Interviewer: The starting design is an antibody Fv against a MafI family immunity protein from Enterobacteriaceae, with residues numbered sequentially along each chain. How does it sit?

Target: MREGIKTFGARFAGRVNAEKLRFAIEYVDFGESGLAFETICDYIVEEDAPISEEEYRLAVEIFNDYGGKWGGFSIEHMKALIVKEGGSAL

Starting design: VH: EVQLVQSGAEVKKPGASVKVSCKASGYTSTRAYTSWVRQAPGQRLEWMGYIFIRDGVIKYNEKFTGRVTITRDTSASTAYMELSSLRSEDTAVYYCARLNLDDEGGETVIREYWGQGTLVTVSS VL: DIQMTQSPSSLSASVGDRVTITCRASQDIYDELNWYQQKPGKAPKLLLYYASTLYSGVPSRFSGSGSGTDYTLTISSLQPEDFATYFCQQKFSKPSTFGGGTKVEIK

Predicted starting complex, target first:
């Protein structure tokens, strides 16, 4: 669970401000991984980062692993950020 | 050394609002968030929300949505909590707590600081 | 919301006793639990975070254990300054929630 959030967050280095992302990820090691996950999702939405369908599915999986309590608002908005390989349809 | 100093005790009537301040002195890292919790007499602590100091991102306990506003002023190293539409059951000691991520010897460590508490009494 | 149940609600002990306090969460919280000490009229003090990691400056007589839903705070040899109320906080689910506390009194 912890390593999954760190791996998820690390995928966005280059699409989300690196210092913000690192700050959010650090909370995983101090027993606040739900906070870390929600904050990563908030930054993805705030910065309009393009994401893959796989990345969206991973976010939904983590959301469900936390009982649906962290990141739900941002995950709903992340649907609009999904980009297909080689396509412009969002 | 970091200290959190809260504003003084308040007595309010039902329906009023209260705004509690929490000023950090000493080391003032922006890699931090400030939490607000309250403790009614003889009751357990109740988390109200927190605010990230650097970017102002806020997370609320939805129990208080519509009545609580958390803000911060980074230039004054101060966080604020305002609770509106006060009721007698809002009588409590309100605490701020700050969690810093500090660097120490090449490692990230946490430091947690608490304000002294602010008694808010809501009575007719 | 995750319910946190502490036991016992109070206990009497002598200086030098080994004291154990438990918190049970209503669901798995994956070790995302803090322990606090609070004396009357004072703010809480953090003792342990992430179930078992000792906070800086806290005496080593304090330790934490457990996993899943069941967590334990242990004071290996109670000292006069340890008479206080102790409580847990889960940080796994929003909103974060606290146990009802365990008052440790001198016998």
């Amino acid at each position: 669970m912890r390593e999954g959030i760190k791996t998820f967050g690390a995928r966005f280095a280059g699409r989300v401000n690196a210092e913000k992302l690192r700050f959010a990820i650090e909370y995983v090691d101090f027993g606040e991984s739900g906070l870390a996950f929600e904050t990563i999702c908030d930054y993805i939405v705030e910065e309009d980062a393009p994401i893959s369908e796989e990345e969206y599915r991973l976010a939904v999986e983590i959301f469900n692993d936390y009982g649906g309590k962290w990141g739900g608002f941002s995950i709903e908005h992340m649907k609009a950020l999904i980009v297909k390989e080689g396509g412009s349809a969002l | 050394e970091v200290q959190l100093v809260q504003s003084g005790a308040e007595v309010k009537k039902p329906g009023a609002s209260v705004k509690v301040s929490c000023k950090a002195s000493g080391y003032t890292s922006t890699r931090a968030y400030t939490s607000w919790v309250r403790q009614a007499p003889g009751q357990r602590l109740e988390w109200m929300g927190y605010i990230f100091i650097r970017d102002g991102v806020i997370k609320y306990n939805e129990k208080f949505t519509g009545r609580v506003t958390i803000t911060r002023d980074t230039s004054a190293s101060t966080a604020y909590m305002e609770l509106s539409s006060l009721r007698s059951e809002d009588t409590a000691v309100y605490y701020c707590a700050r969690l810093n991520l500090d660097d120490e010897g090449g490692e990230t460590v946490i430091r947690e600081y608490w304000g002294q508490g602010t008694l808010v009494t809501v009575s007719s | 919301d995750i319910q946190m149940t502490q036991s016992p609600s109070s206990l009497s002990a002598s200086v030098g006793d080994r004291v154990t306090i438990t918190c049970r969460a209503s669901q798995d919280i994956y070790d995302e639990l803090n322990w606090y000490q609070q004396k009357p009229g004072k703010a809480p003090k953090l003792l342990l975070y992430y179930a078992s990691t000792l906070y800086s400056g806290v005496p080593s007589r304090f330790s934490g254990s457990g996993s899943g839903t069941d967590y334990t705070l242990t004071i290996s040899s109670l000292q006069p300054e340890d008479f206080a109320t102790y409580f847990c906080q889960q940080k796994f689910s929003k909103p974060s929630t606290f146990g009802g506390g365990t008052k440790v009194e001198i016998k």

Designer: It covers a largely helical, acid-rich face. The heavy chain meets target F23, Y27, F30 and L35, while the light chain reaches from the target's N-terminus across G31 and S33 to W70. All structures and binding effects here are computed predictions, not measurements.

Interviewer: Light E32 lies against target G31 and S33, hydrogen bonding to both the side chain and backbone of S33. What does light E32S do?

Designer: The predicted effect is strongly negative. The variant has no reliable placement on the target, perhaps because serine is too short to make those bonds.

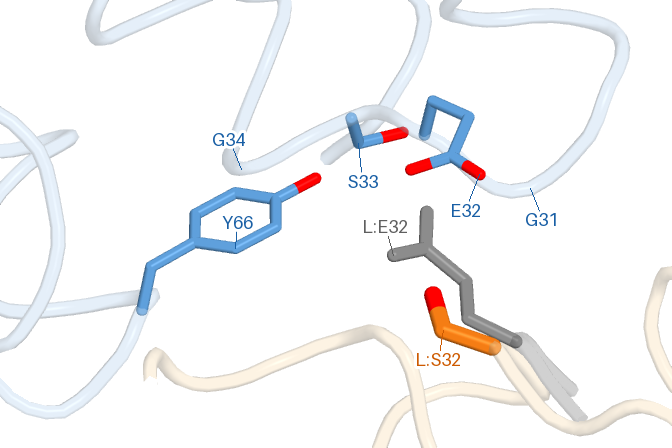
Light E32S near target G31 and S33, with the old side chain gray, the new one orange and target residues blue. Dashes in these pictures mark polar contacts in a single prediction; some don't hold up in repeat predictions, and the text doesn't count them.

Interviewer: Heavy L101, in CDR-H3, nestles among target F23, E26, Y27 and F30. What about L101R?

Designer: Its predicted effect is negative. Arginine forms a salt bridge with target E26 but gives up the aromatic contacts, and heavy R31 loses its own bridge to E26. This patch seems to suit a nonpolar side chain.

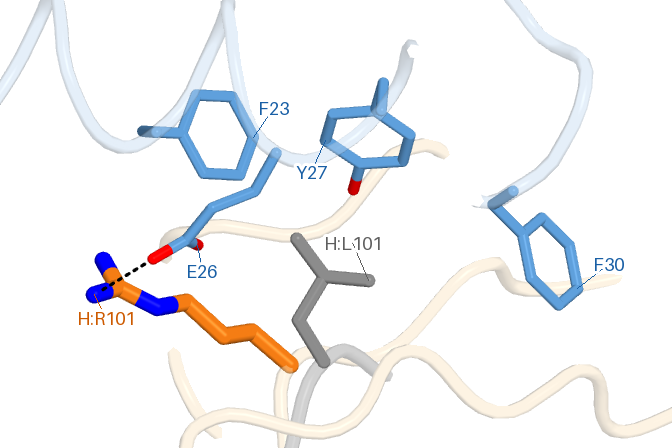
Heavy L101R with target F23, E26, Y27 and F30.

Interviewer: And light E32H, in place of the glutamate bonded to target S33?

Designer: That substitution has a negative predicted effect. Histidine still touches target G31 and bonds to the S33 side chain, but misses the backbone. It probably replaces only part of what the carboxylate does.

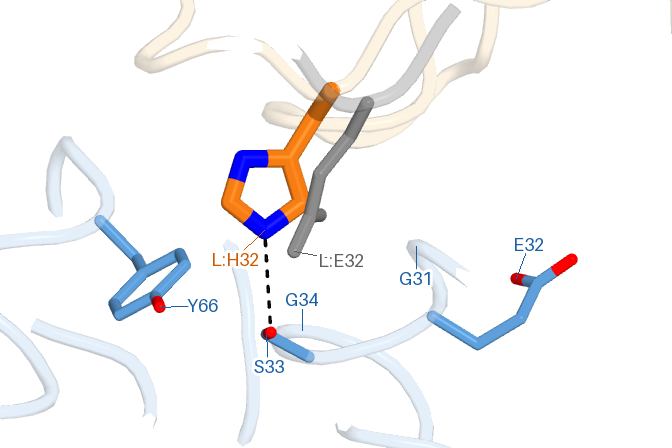
Light E32H beside target G31 and S33.

Interviewer: Light E32L puts a nonpolar side chain at that same contact with target G31 and S33. What happens?

Designer: The predicted effect is strongly negative, and the complex cannot be modelled with confidence. Leucine's side chain cannot hydrogen bond, so bulk alone appears insufficient.

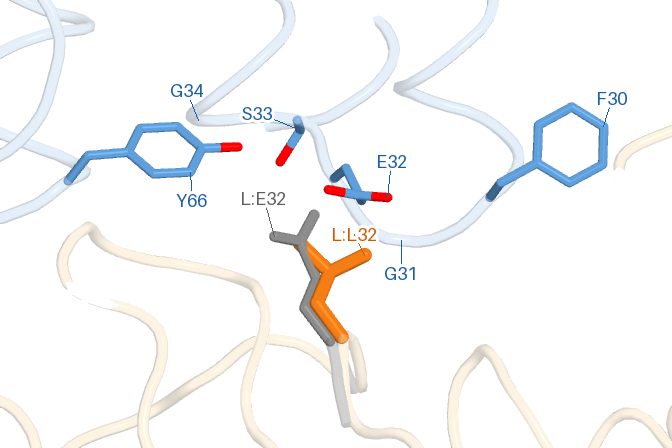
Light E32L, laid onto the earlier design's pose, near target G31 and S33.

Interviewer: Light K94, in CDR-L3, pairs with target E38 and rests against W70. How does K94R fare?

Designer: Here the predicted effect is positive. Arginine keeps both contacts, and later models also show it bonding to the target K69 backbone. Its flat, charged end may fit better between an acid and an aromatic ring. This becomes the best design so far.

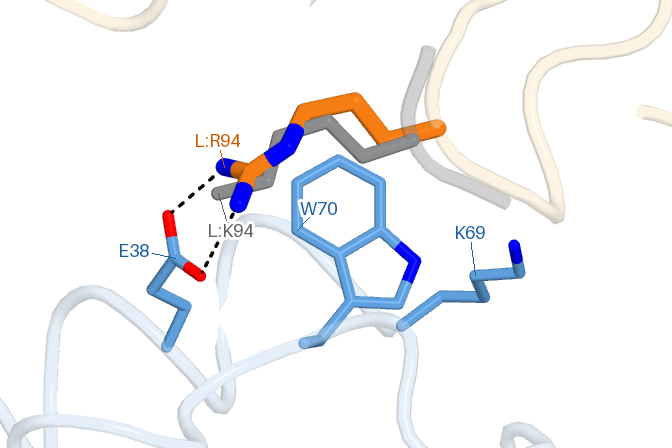
Light K94R with target E38, K69 and W70.

Interviewer: On that new base, light E32G removes the side chain that bonds to target S33. With what result?

Designer: A strongly negative predicted effect. Glycine makes no lasting contact, the antibody shifts, and heavy K59 loses a salt bridge to target E38. The glutamate likely helps set the whole binding orientation.

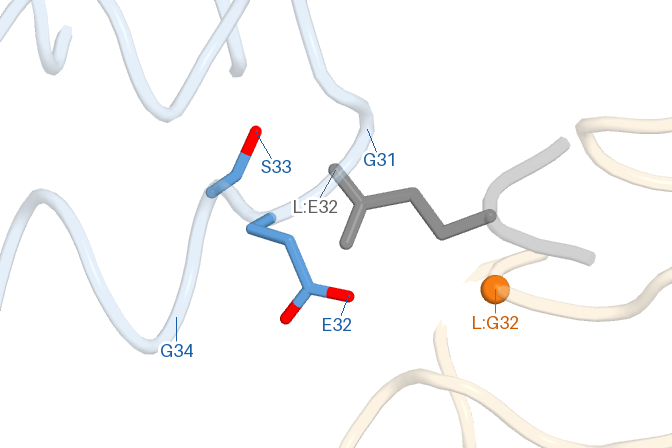
Light E32G near target G31 and S33.

Interviewer: Light Y50, in CDR-L2, hydrogen bonds to target R2 and touches R2, D29 and G31. What if Y50F removes its hydroxyl?

Designer: The predicted effect is positive, making this the best design so far. The hydrogen bond goes, but the ring keeps its neighbours and adds target F30. Nonpolar contact seems worth more here than that bond.

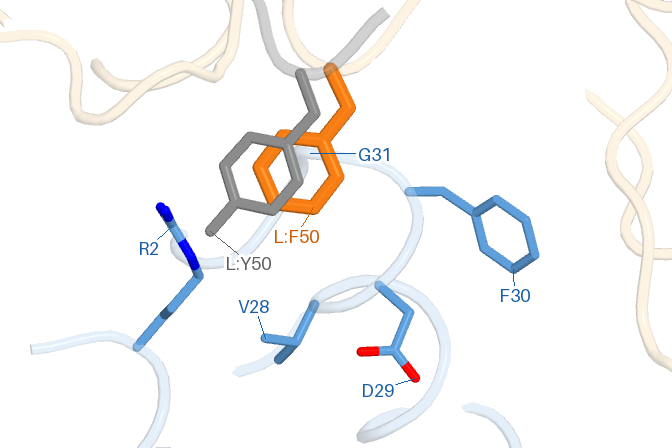
Light Y50F with target R2, D29, F30 and G31.

Interviewer: Heavy R31, in CDR-H1, touches target F23 and forms a salt bridge with E26. What does R31Y change?

Designer: The predicted effect is neutral. Tyrosine lies against target E19 and F23, plausibly offsetting the lost bridge. The substitution is not kept at this stage.

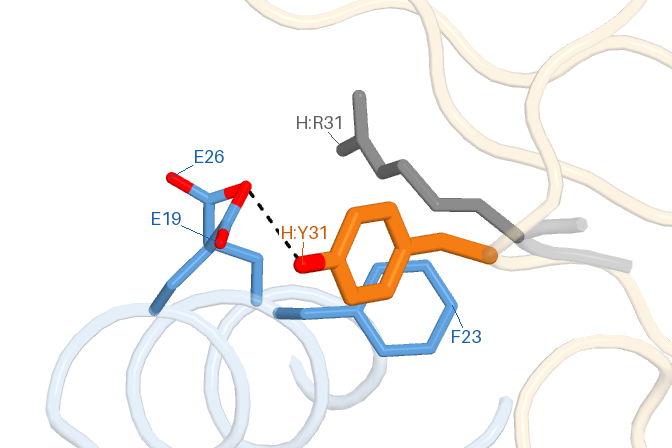
Heavy R31Y with target E19, F23 and E26.

Interviewer: Heavy V57, in CDR-H2, only grazes target D42. And V57I?

Designer: It is neutral in the predictions, so valine stays. Isoleucine reaches target Y43, but that contact may be too peripheral to matter.

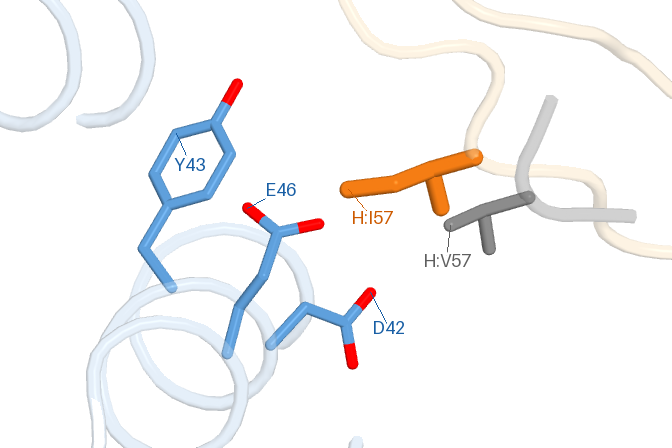
Heavy V57I near target D42 and Y43.

Interviewer: Light Y30, in CDR-L1, touches target M1, and its backbone bonds to R2. How about Y30R?

Designer: Again the predicted effect is neutral, and the best design so far stands. Arginine keeps the backbone bond and engages target D65 through a salt bridge and a hydrogen bond. Contact with M1 disappears, so the trade looks even.

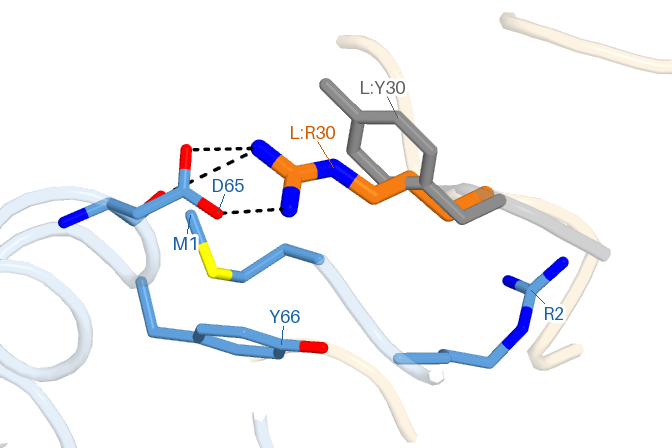
Light Y30R with target M1, R2 and D65.

Interviewer: Heavy D103, in CDR-H3, has no persistent partner on the target. What comes of D103E?

Designer: A neutral predicted effect, so aspartate remains. Glutamate forms a salt bridge with target R22, but such pairs may gain little when water competes for both charges.

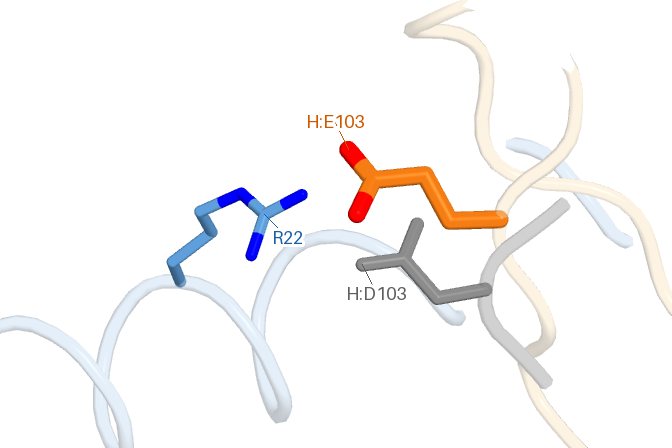
Heavy D103E with target R22.

Interviewer: One variant combines heavy Y50R with light Y30V, K91L and S93V. Beforehand, heavy Y50 touches target L35 and bonds to E38. Light Y30 meets target M1 and R2, light K91 pairs with target E32, and light S93 brushes target K69 and W70. What is the result?

Designer: Together, their predicted effect is strongly negative. Heavy R50 pairs with target E32 but drops the E38 bond. Light V30 loses target M1, and light L91 loses the salt bridge. Light V93 meets target Y66 and W70, while light F92 loses its backbone bond to W70. The lost polar contacts may explain it, but no single substitution can be blamed.

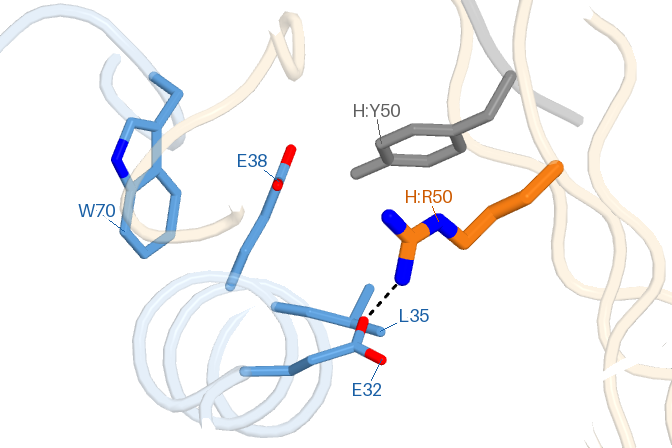
Heavy Y50R with target E32, L35 and E38.

Interviewer: Light R94 engages target E38, W70 and the K69 backbone. What does R94H do?

Designer: The predicted effect is strongly negative. Only the W70 contact survives. Histidine is shorter and mostly uncharged, so it probably cannot serve E38 as lysine and arginine do.

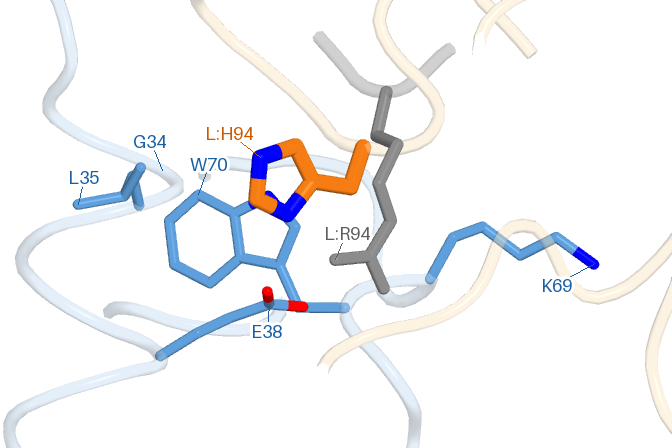
Light R94H with target E38, K69 and W70.

Interviewer: Another variant joins heavy Y50M and V57E with light Y30D and R94Y. The old residues meet the target at L35 and E38, faintly at D42, at M1 and R2, and at E38, K69 and W70, respectively. How does it fare?

Designer: The combination has a negative predicted effect. Light D30 gains a salt bridge with target R2, but heavy M50 and light Y94 both let go of target E38, and heavy E57 sits near the like charges of target D42 and E46. Lost bonds and repulsion are both plausible causes, and this variant cannot separate them.

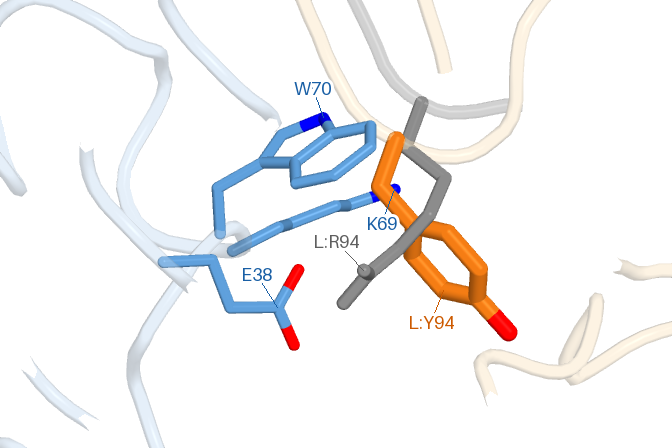
Light R94Y with target E38, K69 and W70.

Interviewer: Heavy T108, in CDR-H3, bonds to target E26 and sits against both E26 and F30. What about T108N?

Designer: Negative is the predicted effect here. Asparagine keeps the hydrogen bond and the F30 contact but fits less closely against E26. Threonine's branched shape and methyl group may suit the space better.

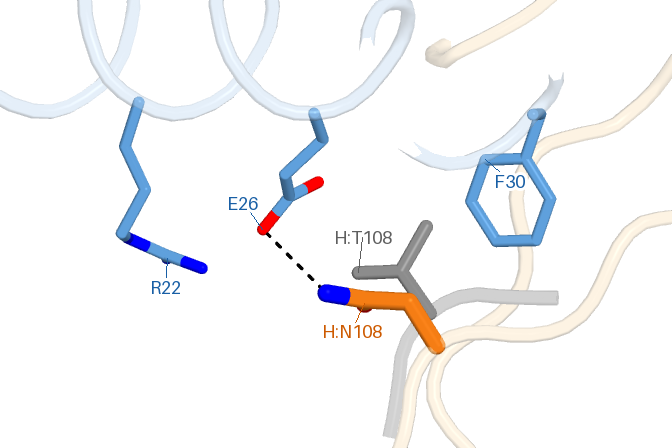
Heavy T108N with target R22, E26 and F30.

Interviewer: Now take heavy R31Y, A32S and L99I with light Y30R. Heavy R31 meets target F23 and E26, heavy A32 has no regular contact, heavy L99 skims target Y27 and E32, and light Y30 meets target M1 and R2. What happens?

Designer: The predicted effect is positive, and this becomes the best design so far. Heavy Y31 covers target E19, K20 and F23, while light R30 pairs with target D65 despite nearing R2. Heavy S32 and I99 make only glancing contacts. Elsewhere, heavy D103 and T108 engage target R22, and T108 swaps its E26 bond for contact with F23. The loops may settle better together, but credit cannot be assigned: heavy R31Y and light Y30R are each neutral alone, and the other two are never tested separately.

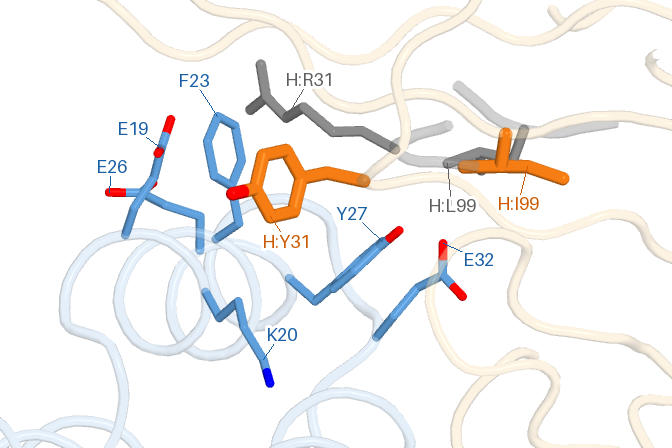
Heavy R31Y and L99I with target E19, K20, F23, Y27 and E32.

Interviewer: Light K91, in CDR-L3, lies against target E32 and forms a salt bridge with it. What does K91T do?

Designer: The predicted effect is neutral, so lysine stays. Threonine still touches target E32 and bonds to the G31 backbone, which may compensate for losing the bridge and heavy Y33's bond to target E32.

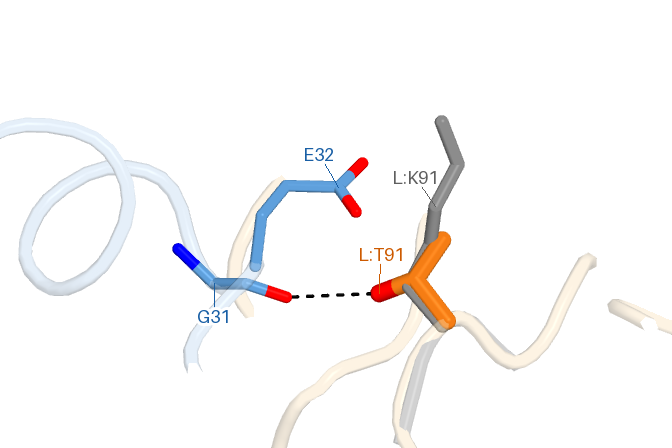
Light K91T with target G31 and E32.

Interviewer: Which design comes out best overall?

Designer: The one carrying heavy R31Y, A32S and L99I with light Y30R, Y50F and K94R. Its predicted binding is far better than the start's, and its interface is modelled with confidence.

Final design: VH: EVQLVQSGAEVKKPGASVKVSCKASGYTSTYSYTSWVRQAPGQRLEWMGYIFIRDGVIKYNEKFTGRVTITRDTSASTAYMELSSLRSEDTAVYYCARINLDDEGGETVIREYWGQGTLVTVSS VL: DIQMTQSPSSLSASVGDRVTITCRASQDIRDELNWYQQKPGKAPKLLLYFASTLYSGVPSRFSGSGSGTDYTLTISSLQPEDFATYFCQQKFSRPSTFGGGTKVEIK

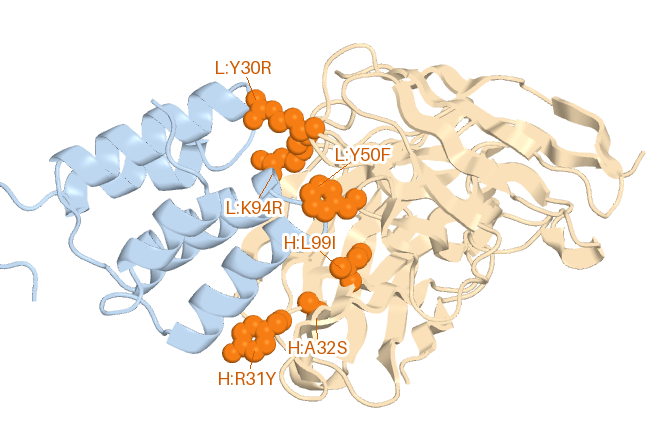
The final complex, with the target pale blue, the binder pale orange and side chains that differ from the start as orange spheres.

Interviewer: So what does this target want from a binder?

Designer: The predictions favor glutamate at light 32, bonding to the side chain and backbone of target S33, and a long, positively charged side chain at light 94, preferably arginine, between target E38 and W70. Around target F23, Y27 and F30, they favor close nonpolar contact, with leucine at heavy 101, phenylalanine at light 50 and compact threonine at heavy 108. Heavy 31 and 57 and light 30 and 91 tolerate at least some change.

They argue against replacing light E32, putting histidine at light 94 or pushing arginine into the aromatic patch. Less certainly, they discourage adding an acid near target D42 and E46. A new salt bridge alone is no assurance of better predicted binding, especially when it costs nonpolar contact.